Client: The site poses a mixed chemical problem. Its strands show oily and aromatic side chains, but histidine, arginine and lysine sit among them, some backbone is open to hydrogen bonding, and the nearby loops are rich in proline. How does a nanobody cover the grease without wasting the polar groups? The target is the Heparinase II/III-like C-terminal domain-containing protein from Caulobacteraceae.

Target sequence: MAIRFHLAPNVRATIARDQRSVLIQGPTTPAWWLRNDAAEVAIEHSVHYEDGLPRQTSQVVLRARAPAGAGARIRWKLAQVPPQA
Starting nanobody: QVQLVESGGGLVQAGGSLRLSCAASGRTSSIKVMGWFRQAPGKEREFVAAIEWSDGSTYYADSVKGRFTISRDNAKNTVYLQMNSLKPEDTAVYYCAALGISRRGGDFVLEYYWGQGTQVTVSS

The two are predicted to dock like this:
């Protein structure tokens, strides 16, 4: 099972050192954490359509360890990163 | 998509007050956060204030704490920035911004949306 978050070109994602939290950033602050309980987190290639035109971008992929089916789920939420000086 | 339209900018004397509004339209159910940024001539765009749509939590840059208040009207998909005790250094173009999460089939899309900006000028 996988949950996919495709990023518009003006959004960036970085996997934190804990291999769980994902930092979501726009052009400027504030930033947001995509907190989750996935077994694996990855950044993969994606395409975003803008005015009918494809733009190359990325997606955040959250994967469960167990196969899809009864009992498999992934929870996620956005939480703001406090502004840094 | 989401469209953001700012209003309420203008010329005000130092020490005065001004209230900005930002109305969101389109796929507004995707909005998770709305807020304000500003850009003075020759400077980088900087964060001013933000509000989370789900629980109303607010965030402010240190430079505006105690003077500016962000609020929302969920029924109208509108955020407000009440700016009090204005200073000449608050002069800038103020931009509304939103972070949205929408669906694309069985997947999600994360996107920032920006308004066109509204000029605020504080005279000394």

Consultant: Numbering simply runs along each chain, not by an antibody scheme. Treat every structure and every binding effect here as a model's reasonable guess, not a measurement.

Client: First candidate: I to L at position 101, D to E at position 107 and E to P at position 111, all in CDR3. What's the effect on binding?

Consultant: Negative, and strongly so, by prediction. In the starting design, I101 rests against target W76 and L78, D107 hydrogen-bonds to H6 and touches R4, and E111 lies on A8. With the mutations, none of the three residues is placed with confidence, so the contacts can't say which one does the harm. Proline's rigid backbone is one suspect. The start remains the current lead.

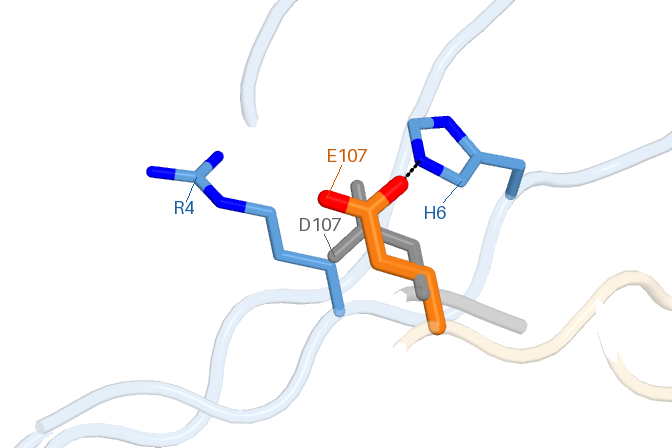
D to E at binder position 107, near target R4 and H6, with the old side chain gray, the new one orange and the target's residues blue. The close-ups each come from a single predicted structure, whose polar contacts are dashed; only those that persist from model to model count as bonds in the text.

Client: Next, K to Y at position 32 in CDR1, with A to F at 97, V to L at 109 and Y to F at 112 in CDR3. Would that tighten or loosen the grip on the target?

Consultant: Tighten it, the model predicts. K32 only leans on target L78; Y32 does that and also hydrogen-bonds to L78's backbone. L109 extends V109's contact with H6 to L7, A8 and H48. F112 gives up tyrosine's bond to the backbone of P30, keeps its own backbone bond to N10, and reaches V11 and W32. F97 has no steady contact. More oily surface against an oily site probably helps, though credit can't be divided. All four mutations enter the current lead.

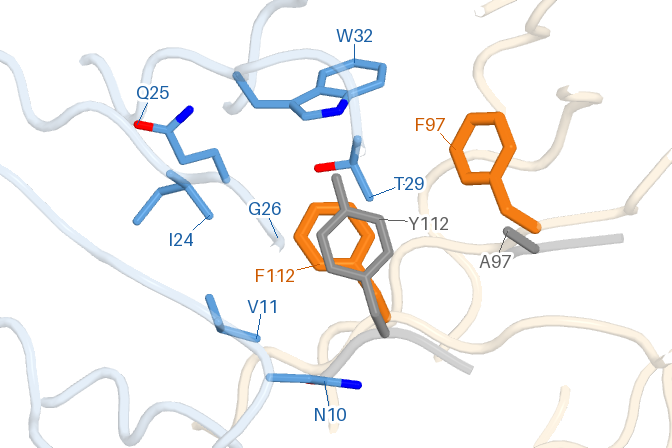
Y to F at position 112 and A to F at position 97, with target N10, V11, I24, Q25, G26, T29 and W32.

Client: S to D at position 57, in CDR2, alone. Is binding better, or not?

Consultant: Better, yes, as predicted. S57 has no steady partner, and D57 itself only grazes target K77. But the binder's neighbouring D55 now forms a salt bridge with K77, and A50 settles against W32. The likely reason is charge: another acid near a lysine makes the area more attractive to it. D57 joins the current lead.

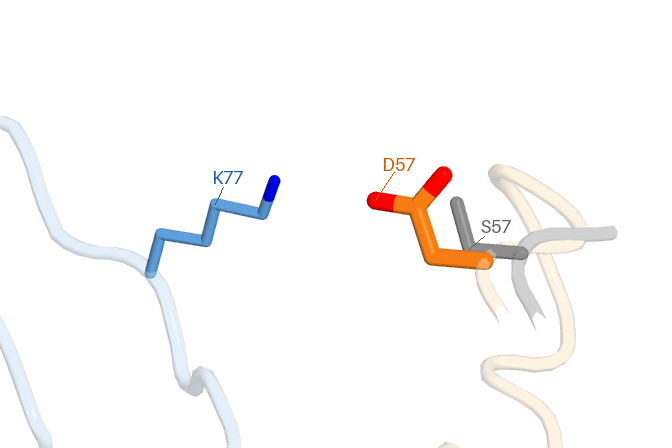
S to D at position 57, with target K77.

Client: Y to R at position 59 in CDR2, plus L to V at 99 and R to S at 104 in CDR3. How well does this binder bind?

Consultant: Probably far less well than before. R59 still rests on target Q80, and V99 still meets W32. The visible loss is at 104, where arginine lies along H6 and hydrogen-bonds to V47's backbone, while serine holds neither. L109 also loses L7 and A8. Serine is probably too short for arginine's job, but the three mutations aren't separated. The current lead stands.

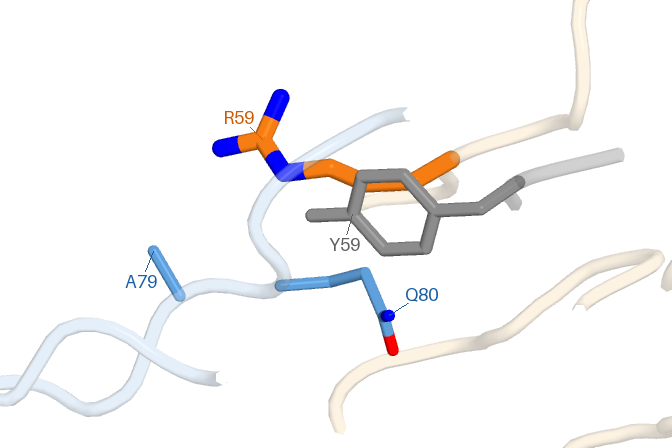
Y to R at position 59, with target A79 and Q80.

Client: I wonder if you could help me understand E to L at position 52 in CDR2, with L to V at 109 and F to L at 112 in CDR3. What happens to recognition?

Consultant: Recognition suffers badly in the prediction. E52 lightly touches target K77, L78 and A79, and L52 does little more than graze the first two. V109 keeps only faint contact with H6 and H48. L112 holds V11 but loses W32, its other neighbours and the backbone bond to N10. A new bond from R104 to H6 doesn't make up for it. The smaller side chains at 109 and 112 probably cover too little. None of this is carried forward.

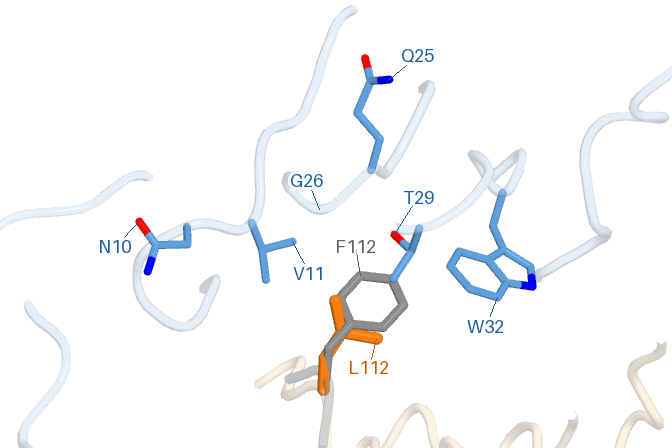
F to L at position 112, with target N10, V11, Q25, G26, T29 and W32.

Client: Should V to A at position 33 in CDR1, A to G at 50 in CDR2 and I to L at 101 in CDR3 go into the affinity-maturation round?

Consultant: Yes; together they seem to boost binding, by prediction. A33 still sits on target W32, while G50 gives up that contact for a light touch on Q80. L101 keeps W76 and trades L78 for F5. Elsewhere in the binder, E52 gains a hydrogen bond to Q80's backbone and F97 now rests on P30. Smaller residues at 33 and 50 may let the loops settle more closely, but that's a guess. All three enter the current lead.

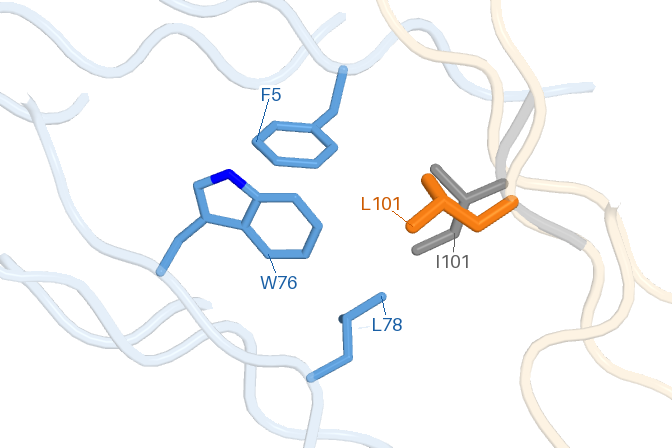
I to L at position 101, with target F5, W76 and L78.

Client: Y to K at position 32 in CDR1, L to V at 109 and F to L at 112 in CDR3. The effect on binding?

Consultant: Negative, the model predicts. Y32 holds target L78 by packing and by a hydrogen bond to its backbone; K32 has no steady contact. V109 only skims H6 and H48. L112 keeps V11 and W32 but drops Q25, G26, T29 and the backbone bond to N10. The likely cost is lost aromatic and oily surface, shared among the three in unknown proportions. The current lead is unchanged.

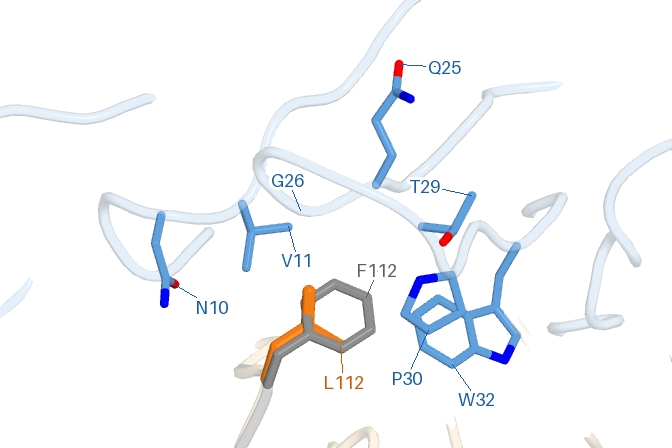
F to L at position 112, with target N10, V11, Q25, G26, T29, P30 and W32.

Client: G to V at position 100, L to I at 110 and E to S at 111, all in CDR3. Tighter or looser?

Consultant: Tighter, by prediction. I110 keeps leucine's contacts with target F5, L7 and I24, keeps the backbone pairing with H6 and A8, and adds L78. V100 touches nothing steadily, as G100 did, and S111 merely brushes A8. There are losses too: E52's bond to Q80's backbone and F112's backbone bond to N10. The added oily contact at 110 is a plausible reason, not a proven one. All three mutations join the current lead.

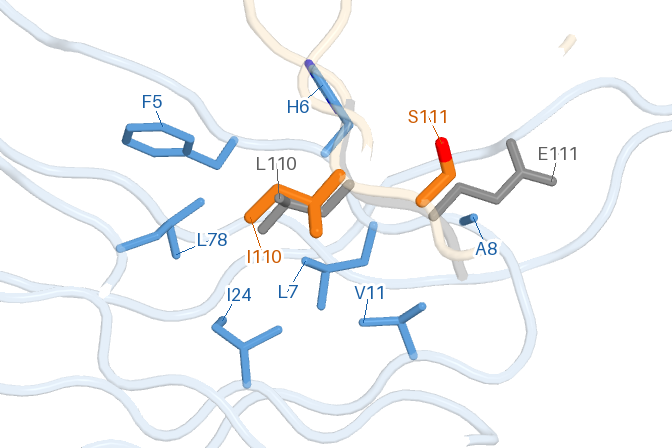
L to I at position 110 and E to S at position 111, with target F5, H6, L7, A8, V11, I24 and L78.

Client: Then I to L at position 110, by itself. Is binding better, or not?

Consultant: Not; it's predicted to be worse. L110 keeps target F5, L7, I24 and the backbone pairing, but loses L78, and the binder's F112 slips off I24. The two side chains are equally oily and equal in size, so the difference probably lies in shape. Here one mutation is isolated, and isoleucine stays in the current lead.

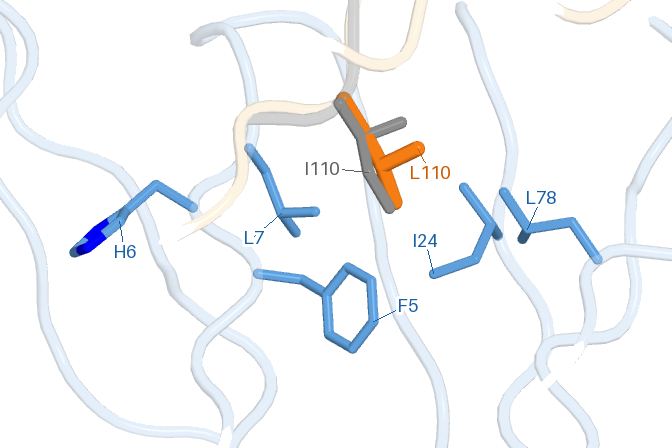
I to L at position 110, with target F5, H6, L7, I24 and L78.

Client: G to W at position 50 in CDR2, with F to A at 97 and I to V at 110 in CDR3. How well does it bind?

Consultant: Probably far less well than the current lead. W50 does gain target W32 and Q80. Against that, A97 loses P30, V110 loses I24 and L78, and the salt bridge from D55 to K77 disappears. Alanine and valine are simply smaller and probably leave oily surface uncovered, though the bulky tryptophan may share the blame. The current lead stays.

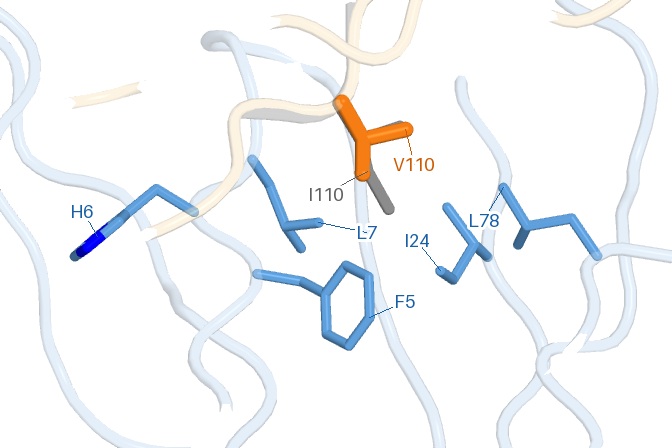
I to V at position 110, with target F5, H6, L7, I24 and L78.

Client: Help me understand E to F at position 52, in CDR2, alone. What happens to recognition?

Consultant: Recognition suffers badly, the model predicts. F52 rests on target W32, a contact E52 lacks. But E52's light touches on K77, L78 and A79 go, as do the D55 salt bridge to K77, I110's contact with L78 and F112's with I24. Removing a negative charge near a lysine is the likely fault. E52 stays in the current lead.

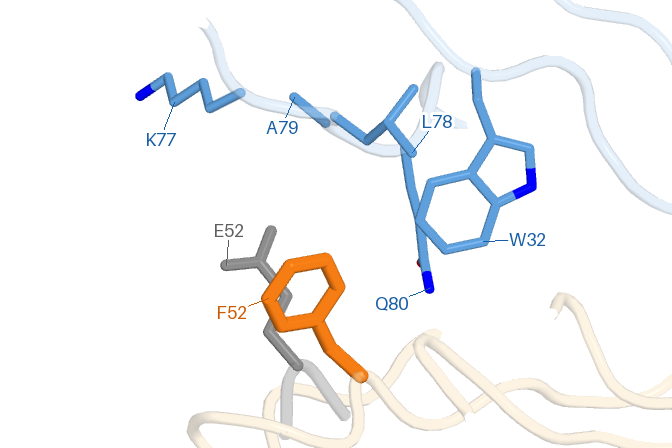
E to F at position 52, with target W32, K77, L78, A79 and Q80.

Client: Should L to G at position 99, L to P at 109 and S to T at 111, all in CDR3, go into the affinity-maturation round?

Consultant: No; together they seem to undermine binding severely, by prediction. In the current lead, L99 covers target W32, L109 covers H6, L7 and H48, and S111 lightly meets A8. None of the replacements is placed confidently, so the contacts can't assign blame. Glycine's flexibility and proline's rigidity may both disturb the loop. Nothing is carried forward.

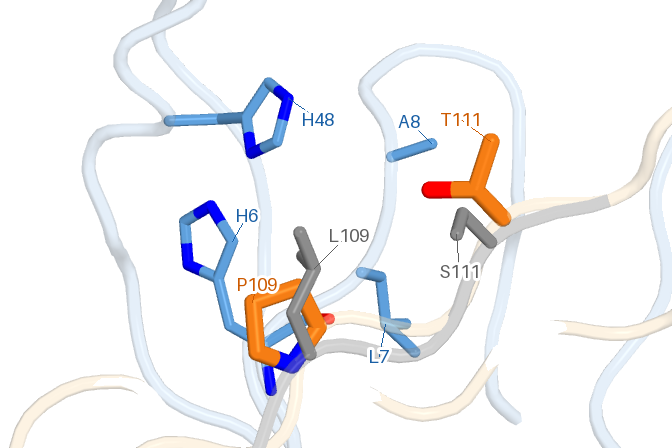
L to P at position 109 and S to T at position 111, with target H6, L7, A8 and H48.

Client: L to I at position 109, in CDR3, alone. The effect?

Consultant: Neutral, by prediction. That's puzzling, because L109 rests on target H6, L7 and H48 while I109 only grazes H6 and A8. The contacts alone would suggest a loss, and they don't explain why none is predicted. With no gain, leucine stays in the current lead.

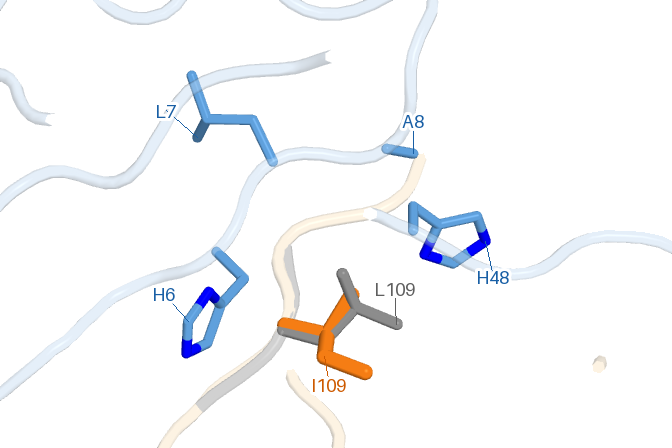
L to I at position 109, with target H6, L7, A8 and H48.

Client: Y to K at position 32 in CDR1, with F to A at 97, L to I at 101 and I to L at 110 in CDR3. Does that tighten or loosen the grip?

Consultant: Loosen it, and by a lot, the model predicts. K32 still leans on target L78 but lacks tyrosine's bond to its backbone. A97 loses P30, I101 swaps F5 for L78, and L110 gives up L78. F112 also loses V11 and I24. Less oily cover is the probable theme. Only the change at 110 has been seen alone, where it was also unfavorable. The current lead holds.

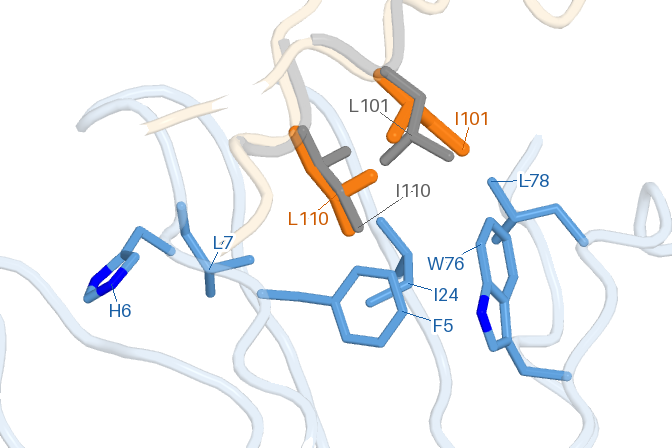
I to L at position 110 and L to I at position 101, with target F5, H6, L7, I24, W76 and L78.

Client: Y to E at position 32 in CDR1, R to Q at 104 and L to V at 109 in CDR3. Is binding better, or not?

Consultant: Not; it's predicted to be worse. E32 only skims target L78. Q104 loses both H6 and the bond to V47's backbone, and V109 is left with faint touches. The D55 salt bridge to K77 goes too. E52 regains its bond to Q80's backbone and F112 its backbone bond to N10, without rescuing the result. Glutamine is shorter than arginine and uncharged, a likely part of the problem. The current lead stays.

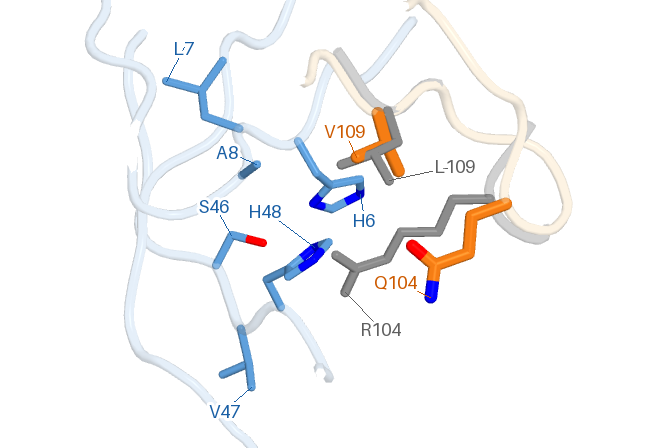
L to V at position 109 and R to Q at position 104, with target H6, L7, A8, S46, V47 and H48.

Client: Y to L at position 59 in CDR2, with F to I at 97 and L to S at 101 in CDR3. How well does this one bind?

Consultant: Probably far less well than before. L59 actually gains contacts, adding target P82 and P83 to Q80. But I97 loses P30, and S101 keeps only a faint touch on W76, without F5. A small polar serine is a poor match for those aromatic rings, which probably matters, though the mutations come as a set. The current lead is not replaced.

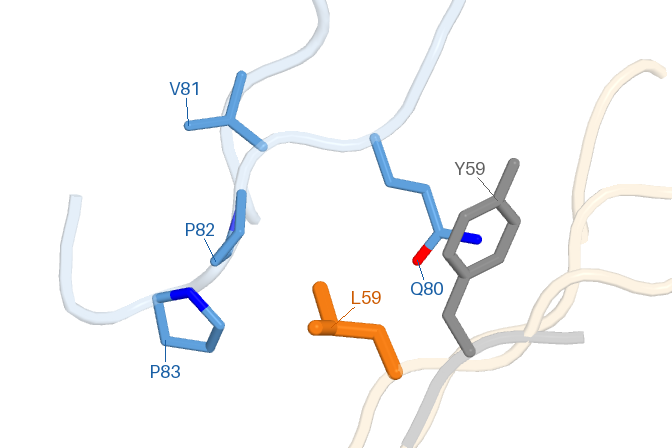
Y to L at position 59, with target Q80, V81, P82 and P83.

Client: So which design comes out on top?

Consultant: The one formed when V100, I110 and S111 joined the lead. It is predicted to bind far better than the start.

Final sequence: QVQLVESGGGLVQAGGSLRLSCAASGRTSSIYAMGWFRQAPGKEREFVAGIEWSDGDTYYADSVKGRFTISRDNAKNTVYLQMNSLKPEDTAVYYCFALVLSRRGGDFLISFYWGQGTQVTVSS

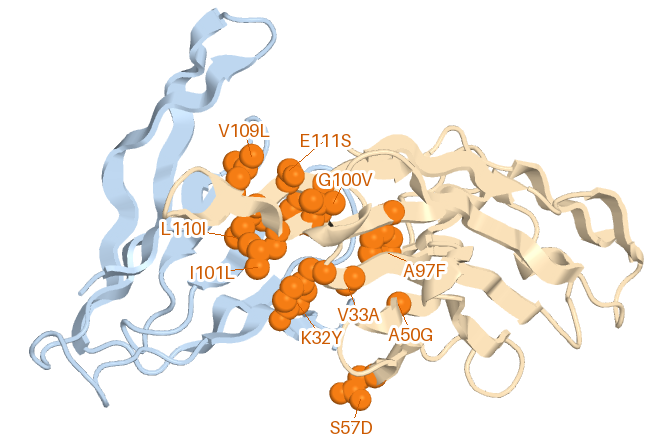
The whole final complex, target pale blue and binder pale orange, with side chains that differ from the start as orange spheres.

Client: What does this target want from a binder?

Consultant: The predictions favor an oily CDR3 strand with a few well-placed polar groups. Isoleucine at 110 is the clearest oily choice: leucine alone is worse, and valine appears only in a losing set. F108, never varied, covers target I3, F5 and W76 and pairs with the backbone of R4 and H6. Keep phenylalanine at 112 and 97, and leucine at 99; smaller replacements appear only in losing sets. At 109, leucine and isoleucine look equivalent, while valine keeps turning up in weaker candidates.

For the polar groups, keep acids facing K77. D57 helps on its own, and replacing E52 with phenylalanine alone does serious harm. R104 and D107 suit H6 and its surroundings, and Y32 suits L78, but their replacements were tested only in company.

Avoid proline at 109 or 111, with the caution that both came in sets. Small residues at 33 and 50 are tolerated. Position 101 is unsettled, since leucine appears in both a losing and a winning set, and so is 59. And don't simply count contacts: F52 and L59 gain some in candidates predicted to be far worse.